# Editing a minibinder against a MazG-like domain

The starting design is a 93-residue helical minibinder. It lies against a gammaproteobacterial NTP pyrophosphohydrolase MazG-like domain-containing protein, mainly by way of the binder's third helix.

Target sequence: MSDKNIFDESMILQIQAKEVGLDWLEIKGIIDKLREETKEIEEAIKTDNHNLIKEELGDLLFTVICLARHLKIDPNAILLSANEKFKTRFQKVTSIMQERGKELVGPEEMEEIWQLAKKN

Starting binder: SLKAIEAEMEALLQEIKNAKDFEEAQRIFRRMSRLFRRFLEVIAAEGELPEGSPDYYERQSTKASIILTYDEALDVLSEYRKKHLERLKKERQ

Computed backbone of the complex, before any changes:
């Protein structure tokens, strides 16, 4: 039964390619690729090309994993950390809303509350 | 076990970083390559742990460590290869 961790699979594929010489030489090239892919996504959205949007988002994710690998960073760990950071701040946001007696706030008040939750 | 593979990969990474020349670096890397193939066999044979369990995250961390250690070993070998080629070029001048 195979391991289903898609981040690990992507890194292993990239390393297998690297073994035969297919890899980025410098991190700057990976960063430039991320900028290019972001532009391609923006253009795909403007044309409402749903299949192209999916393809370009996939390419972006793959390139982010590649950057993490080159920086010697575990992409699983950093996404987990980002998720926990968001979860913690969201809990603080809901606590502040409860203190104010509100179940919904407008975008300006939400920004204020978010900044308060961020400072803790 | 994955922990045993991780420990051996880390030890081999330190060995290859301290290799005296490209031949020694290649020999050490071939050991790392065989170990990495064994790692791939181990994870292909194991079932998934339940997401959110403590053992799930530790196993995930261990797998990533092995993968990234092997990736770094490729960089180290490449540096030894470059230095070796430069030395041969100078000796022929």
């Amino acid at each position: 039964m195979s391991d289903k961790n898609i981040f690990d699979e992507s890194m292993i594929l990239q390393i297998q390619a690297k073994e035969v010489g297919l890899d980025w030489l410098e991190i700057k090239g990976i960063i430039d690729k991320l900028r290019e892919e972001t532009k391609e996504i923006e253009e795909a959205i403007k044309t409402d090309n749903h299949n192209l949007i999916k393809e370009e988002l996939g390419d972006l994710l793959f390139t982010v994993i590649c950057l993490a690998r080159h920086l010697k960073i575990d992409p699983n760990a950093i996404l987990l950390s980002a998720n926990e950071k968001f979860k913690t701040r969201f809990q603080k946001v809901t606590s502040i809303m409860q203190e104010r007696g509100k179940e919904l706030v407008g975008p300006e008040e939400m920004e204020e509350i978010w900044q308060l939750a961020k400072k803790n | 076990s994955l922990k045993a593979i991780e420990a051996e990969m880390e030890a081999l990474l330190q060995e290859i970083k301290n290799a005296k020349d490209f031949e020694e670096a290649q020999r050490i890397f071939r050991r790392m390559s065989r170990l990495f193939r064994r790692f791939l066999e181990v994870i292909a044979a194991e079932g998934e742990l339940p997401e959110g369990s403590p053992d799930y995250y530790e196993r995930q961390s261990t797998k990533a460590s092995i993968i990234l250690t092997y990736d770094e070993a490729l960089d180290v070998l490449s540096e030894y290869r470059k230095k070796h080629l430069e030395r041969l070029k100078k000796e022929r001048q």

Binder Leu40, Ile67 and Tyr70 share a nonpolar patch formed by target Met11, Ile12 and Ile15. Nearby, binder Asp71 and Asp75 face target Lys18, Arg69 and Lys72, while binder Arg59 and Lys63 pair with acidic residues near the target's N-terminus.

Every structure and outcome here is computed, so effects on binding are a model's educated guesses rather than measurements. Each step edits the incumbent, the best design so far, and is compared with it. Residues belong to the binder unless assigned to the target.

## Step 1

Would you expect p.Asp71Thr to help this binder engage the target? No, it should hinder engagement severely, and the model finds no reliable placement for the binder.

Asp71, on helix 3, forms salt bridges with target Lys18 and Arg69. Threonine is neutral and shorter in reach, so losing the charge between these basic residues is the likely cause. The starting design remains the incumbent.

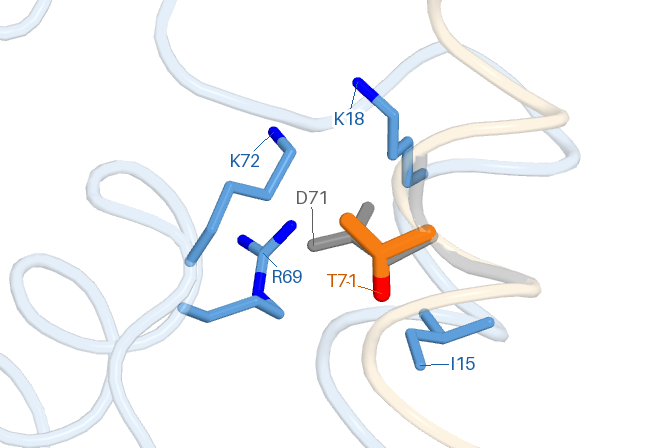
Close-up of p.Asp71Thr beside target Ile15, Lys18, Arg69 and Lys72, with the old side chain gray, the new one orange and target residues blue. Only one of the repeated predictions is pictured each time, with dashes for its possible hydrogen bonds; the description keeps to bonds found in a majority of the models.

## Step 2

Say whether p.Ile67Lys, p.Glu72Trp and p.Leu74Pro together raise binding. They don't; predicted binding falls sharply, and the pose becomes uncertain.

Ile67 sits against target Asp8, Met11 and Ile12, Glu72 against target Lys72, and Leu74 against target Lys18 and Glu19. Lysine brings charge to a largely greasy site, tryptophan replaces an acid with bulk, and proline may distort helix 3. Any could be responsible, and none is kept.

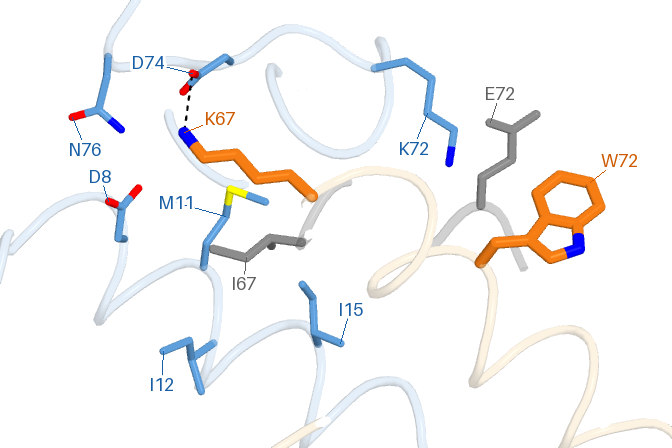
Edits p.Ile67Lys and p.Glu72Trp near target Asp8, Met11, Ile12 and Lys72.

## Step 3

Suppose p.Ala44Phe, p.Gly47Met and p.Ala64His were introduced. What would happen to binding? It would probably weaken.

In the loop, Phe44 turns a faint contact into a backbone hydrogen bond with target Ser2 and packing against target Met1, while Met47 finds no lasting partner. His64 keeps alanine's contact with target Asp74 and hydrogen-bonds to target Asp8, Asp74 and Asn76. These gains do not explain the decline, and the incumbent stays.

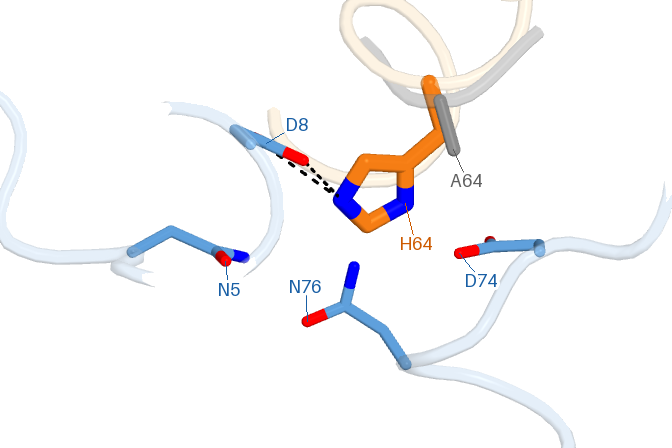
Edit p.Ala64His among target Asn5, Asp8, Asp74 and Asn76.

## Step 4

Does p.Ile67Phe reduce binding to the target? No, it increases predicted binding.

The ring keeps isoleucine's contacts with target Asp8, Met11 and Ile12 and extends to target Ile15, which Phe36 now also meets. Fuller coverage of the nonpolar patch plausibly outweighs the losses, which include Lys63's salt bridge to target Asp3. This design becomes the incumbent.

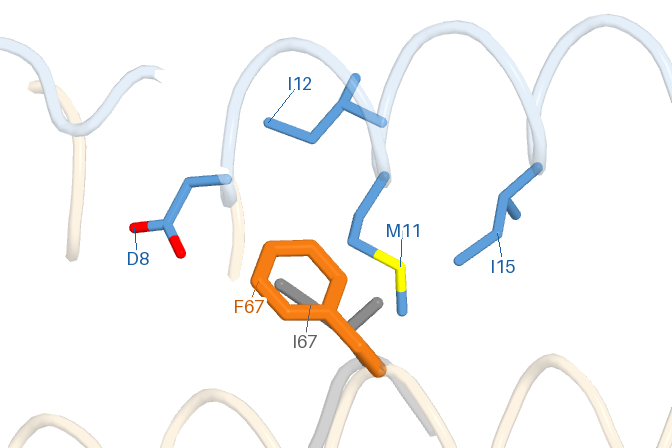
Edit p.Ile67Phe against target Asp8, Met11, Ile12 and Ile15.

## Step 5

Compared with the incumbent, does the version with p.Gln60Ile, p.Tyr70Phe and p.Leu74Met bind better? No, predicted binding declines.

Ile60 rests on target Asn76 and Leu80, where glutamine made only glancing contacts, and Met74 adds target Ile15 to leucine's partners. Phe70, however, lacks the hydroxyl that bonded to target Glu19. That loss may outweigh the added packing, though the edits are not tested separately. All are dropped.

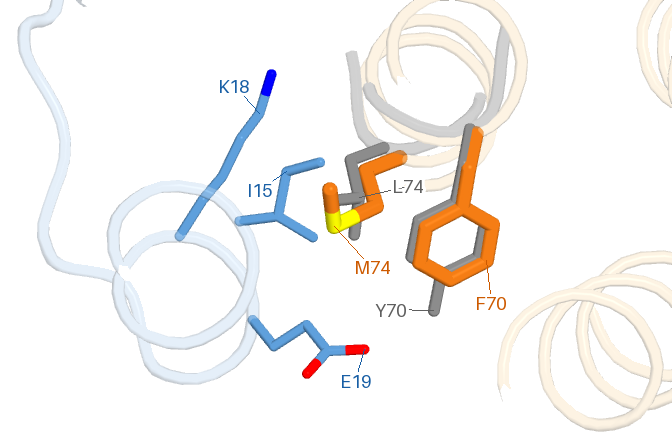
Edits p.Leu74Met and p.Tyr70Phe beside target Ile15, Lys18 and Glu19.

## Step 6

Would you expect p.Asp75Thr to help engagement? No, predicted engagement seems unaffected.

Asp75 forms salt bridges with target Lys18 and Lys72, whereas threonine offers only a hydrogen bond to that Lys18. A neutral polar group apparently suffices here, in contrast to the same substitution at position 71. With no gain, the incumbent keeps Asp75.

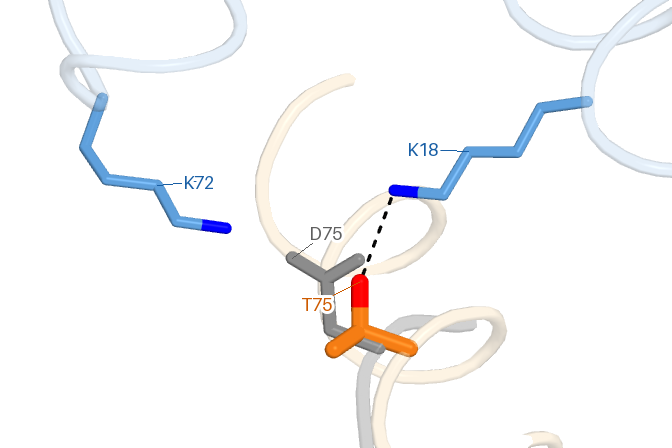
Edit p.Asp75Thr near target Lys18 and Lys72.

## Step 7

Say whether p.Ala64Asn with p.Phe67Thr raises binding. It doesn't; the pair lowers it in the prediction.

Asn64 touches target Asp74, just as alanine does. Thr67 still reaches target Met11 and Ile15 but gives up target Asp8 and Ile12. A small polar side chain probably covers this patch poorly, although Asn64 may share the blame. Neither edit carries forward.

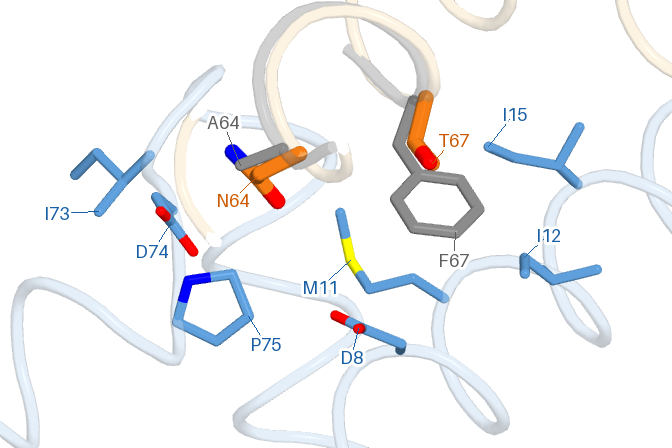
Edits p.Phe67Thr and p.Ala64Asn with target Asp8, Met11, Ile12, Ile15 and Asp74.

## Step 8

Suppose p.Phe67Trp, p.Tyr70Leu and p.Asp71Ser were introduced. How would binding respond? It would probably weaken greatly, with no dependable pose left.

The edits enlarge the ring on the nonpolar patch, remove the hydroxyl facing target Glu19, and take away the charge serving target Lys18 and Arg69. Step 1 suggests that losing Asp71 could suffice, so little is learned about the other substitutions. The incumbent stands.

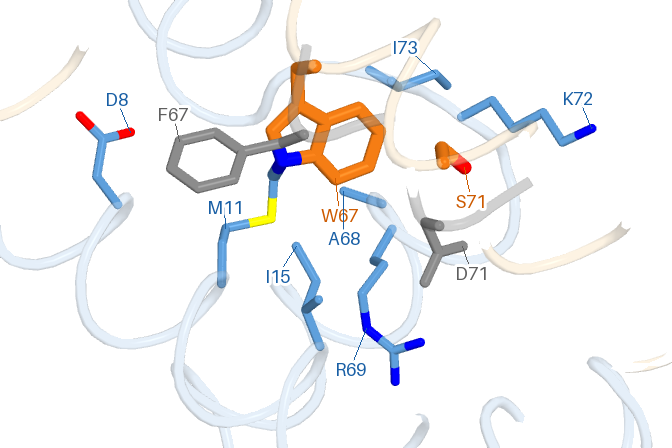
Edits p.Phe67Trp and p.Asp71Ser near target Met11, Ile15, Arg69 and Lys72.

## Step 9

Do p.Leu40Ile and p.Glu72Asp reduce binding? No, they are predicted to increase it.

On helix 2, Ile40 preserves leucine's packing against target Ile12. Asp72 forms a salt bridge with target Lys72, which the longer glutamate only grazes in the incumbent, and Ile43 settles against target Asp8. The shorter acid may place its charge better, but the credit belongs to the pair. Both enter the new incumbent.

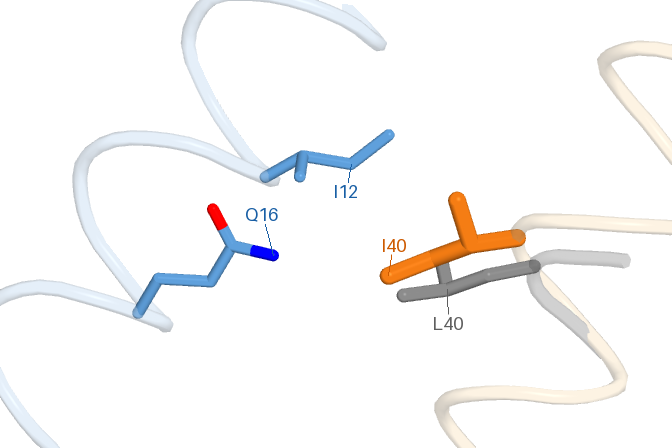
Edit p.Leu40Ile beside target Ile12 and Gln16.

## Step 10

Does the version with p.Ser33Ala, p.Glu46Gln and p.Tyr56Trp improve on the incumbent? No, computed binding is lower.

Ala33 loses serine's slight touch on target Glu19. Gln46 gains a backbone hydrogen bond with target Asp3, and Trp56 leans on target Leu80, which tyrosine only brushes. Meanwhile, loop residues Ile43 and Glu48 lose their packing on target Asp8 and Asn5, respectively. No single cause stands out, and the edits are discarded.

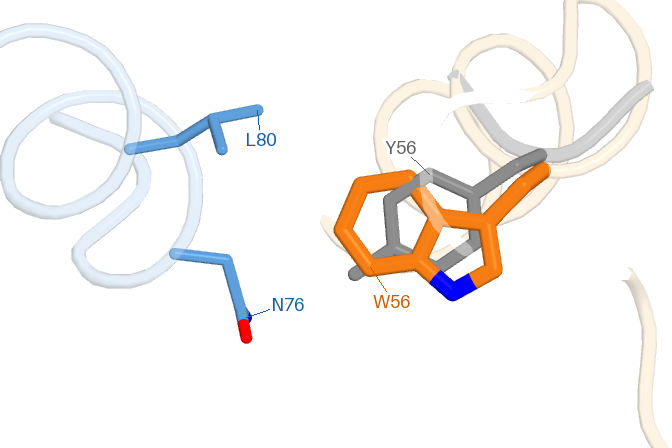
Edit p.Tyr56Trp near target Asn76 and Leu80.

## Step 11

Would you expect p.Tyr56Trp alone to help? No, it should hinder engagement.

Tryptophan again meets target Leu80, but Glu48 loses its packing on target Asn5 and Asp71 loses a salt bridge to target Lys72. The larger ring may gain its local contact by shifting the binder elsewhere, which could also account for some of step 10. Tyr56 stays.

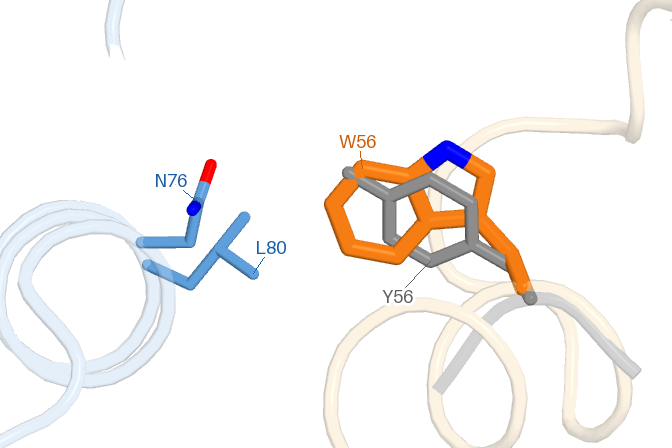
Edit p.Tyr56Trp on its own, with target Asn76 and Leu80.

## Step 12

Say whether p.Tyr57Trp, p.Lys63Leu and p.Tyr70Phe raise binding. They don't; they lower predicted binding by a wide margin.

Trp57 adds target Asn76 to its contact with target Leu80. Leu63 cannot replace lysine's salt bridge to target Asp8, Phe70 again forfeits the hydrogen bond to target Glu19, and Phe67 slips off target Met11. Removing polar partners for both acids is a plausible cause, though neither is isolated. The incumbent is unchanged.

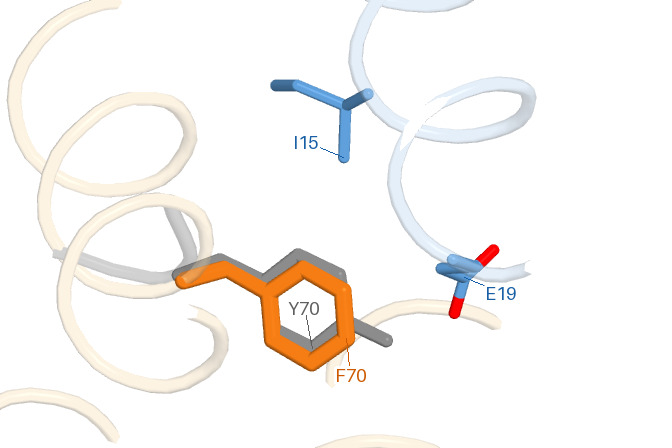
Edit p.Tyr70Phe facing target Ile15 and Glu19.

## Step 13

Suppose p.Ile40Tyr, p.Glu48Arg and p.Glu51Ile were introduced. What would binding do? It would probably weaken.

Tyr40 still contacts target Ile12, and Ile51 loses glutamate's marginal contact with target Leu80. Arg48 removes a negative charge close to target Asp8, which looks helpful, but it loses the hydrogen bond to target Asn5 and touches target Asp3 without forming a salt bridge. The cause remains unresolved, and none is retained.

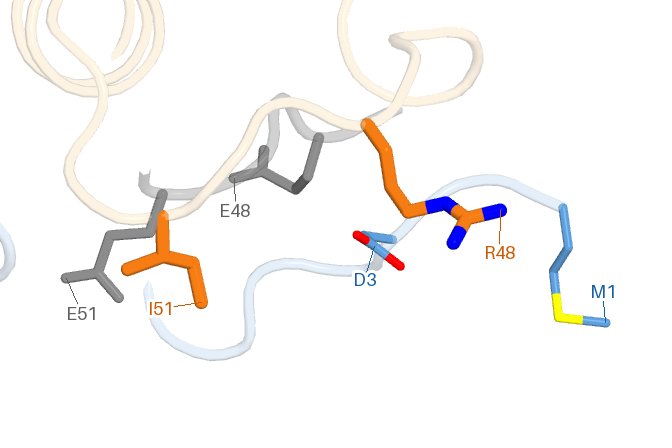
Edits p.Glu48Arg and p.Glu51Ile with target Met1 and Asp3, the old binder laid onto the new pose.

## Step 14

Do p.Glu48Asp and p.Phe67Tyr reduce binding? Yes, the model expects a reduction.

The shorter Asp48 gives up the bond to target Asn5 and only skims target Ser2 and Asp3. Tyr67 hydrogen-bonds to target Asp8 but leaves target Ile12. Either the loosened loop or the altered seating of the ring could be costly. The incumbent keeps Glu48 and Phe67.

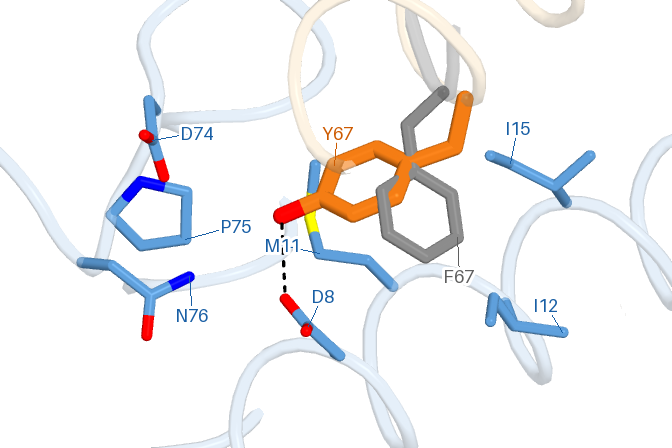
Edit p.Phe67Tyr among target Asp8, Met11, Ile12 and Ile15.

## Step 15

Against the incumbent, does the version with p.Phe67Asn and p.Asp75Pro bind better? No, predicted binding drops steeply, and the binder cannot be placed with confidence.

Asparagine puts a small amide where the ring covered target Met11, Ile12 and Ile15. Proline removes the bridges to target Lys18 and Lys72 and may bend the helix. Since Thr75 was tolerated, that lost charge alone is an unlikely explanation. Both edits are set aside.

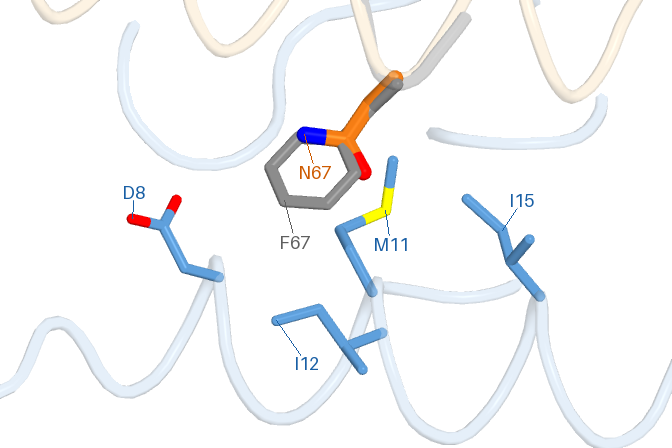
Edit p.Phe67Asn near target Asp8, Met11, Ile12 and Ile15, the variant laid onto the earlier design's pose.

## Step 16

Would you expect p.Ile40Glu, p.Leu74Ile and p.Asp75Ser to help? No, they should hinder engagement.

Ile74 keeps leucine's contacts with target Lys18 and Glu19, and Ser75 trades its salt bridges for a hydrogen bond to target Lys18, much as threonine did. Glu40 bonds to target Gln16 but places a charge against target Ile12. That mismatch is a reasonable, unproven suspect. The incumbent holds.

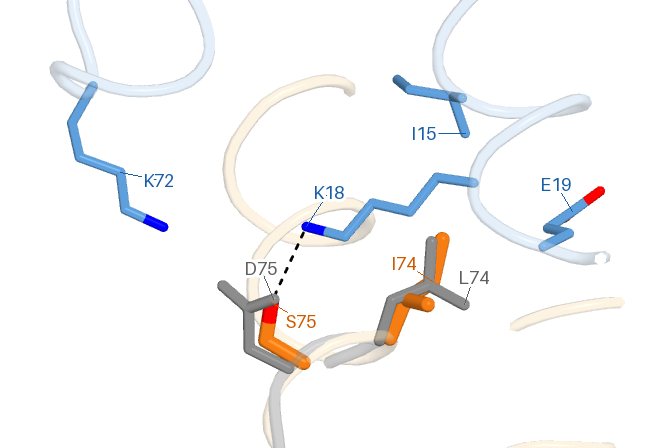
Edits p.Leu74Ile and p.Asp75Ser beside target Ile15, Lys18, Glu19 and Lys72.

## Step 17

Say whether p.Phe29Gln, p.Ile43Pro and p.Leu68Asn raise binding. They do, according to the prediction.

Gln29 just reaches target Glu19, where phenylalanine had no stable contact. Pro43 leaves target Asp8 and lightly touches target Met1 and Asp3, while Asn68 keeps leucine's contact with target Lys72.

The clearer gains lie elsewhere: Ser33 hydrogen-bonds to target Glu19, Phe36 meets target Ile12, and Phe39 makes a backbone hydrogen bond with target Lys4. Glu48 also moves away from the like charge of target Asp8. Together the edits may reseat helix 2 and the loop, and all pass into the new incumbent.

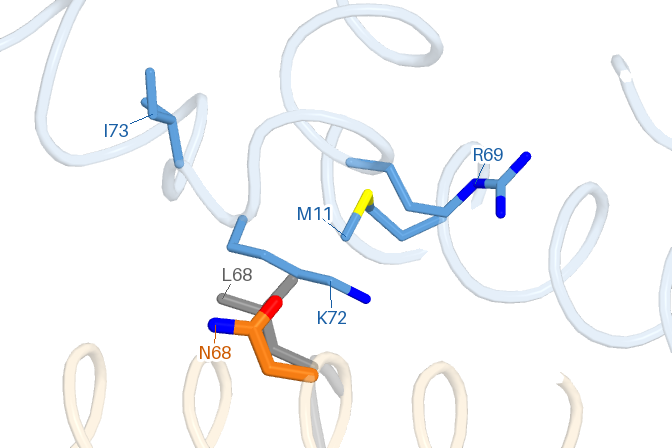
Edit p.Leu68Asn near target Met11, Arg69, Lys72 and Ile73.

## Step 18

Suppose p.Asn68Trp were introduced. What would happen to binding? It would probably weaken.

Asparagine rests on target Lys72, whereas tryptophan also spreads over target Met11, Arg69 and Ile73. The broader contact does not explain the loss, though the bulky ring may crowd a site that accepts leucine and asparagine. Asn68 stays.

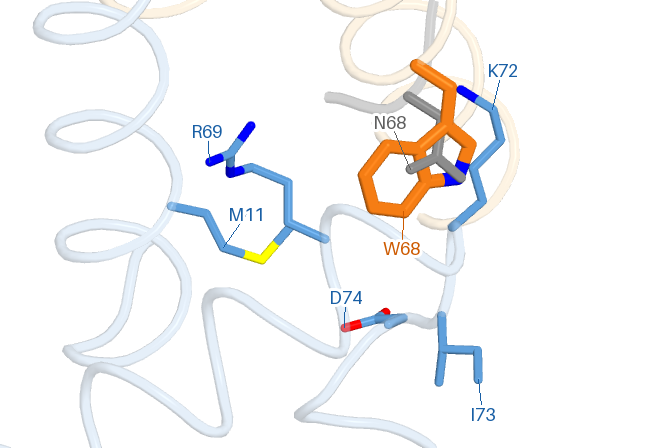
Edit p.Asn68Trp among target Met11, Arg69, Lys72 and Ile73.

## What the target wants

The best design comes from step 17 and carries p.Phe29Gln, p.Leu40Ile, p.Ile43Pro, p.Ile67Phe, p.Leu68Asn and p.Glu72Asp. Its interface is modelled with confidence, and its predicted binding is far better than the starting design's.

Final binder: SLKAIEAEMEALLQEIKNAKDFEEAQRIQRRMSRLFRRFIEVPAAEGELPEGSPDYYERQSTKASIFNTYDDALDVLSEYRKKHLERLKKERQ

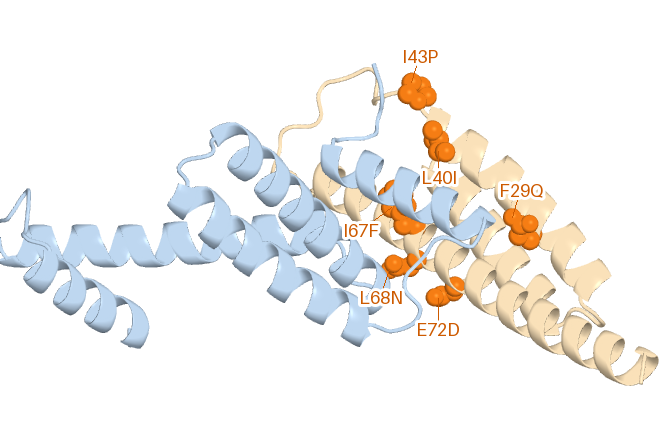
The final complex, with the target pale blue, the binder pale orange and side chains that differ from the start shown as orange spheres.

The predictions favor nonpolar cover for target Met11, Ile12 and Ile15, centered on Phe67 and supported by Phe36 and Ile40. Phenylalanine at 67 is the only edit shown to help on its own.

Around that patch, they favor complementary polar groups. Asp71 pairs with target Lys18 and Arg69 and appears especially important. Asp72 meets target Lys72, while position 75 accepts aspartate or threonine. Tyr70, Ser33 and Arg37 engage target Glu19, with Leu74 packed alongside, and Arg59 and Lys63 answer target Asp3 and Asp8. Backbone hydrogen bonds from positions 39, 42 and 44 hold the target's N-terminus.

The predictions disfavor threonine at 71 and tryptophan at 56 or 68. Combined edits also caution, less firmly, against polar residues at 67, charge at 40, loss of Lys63 or the Tyr70 hydroxyl, and proline within helix 3. Added contacts alone are a poor guide, since several variants touch more of the target yet are predicted to bind less well.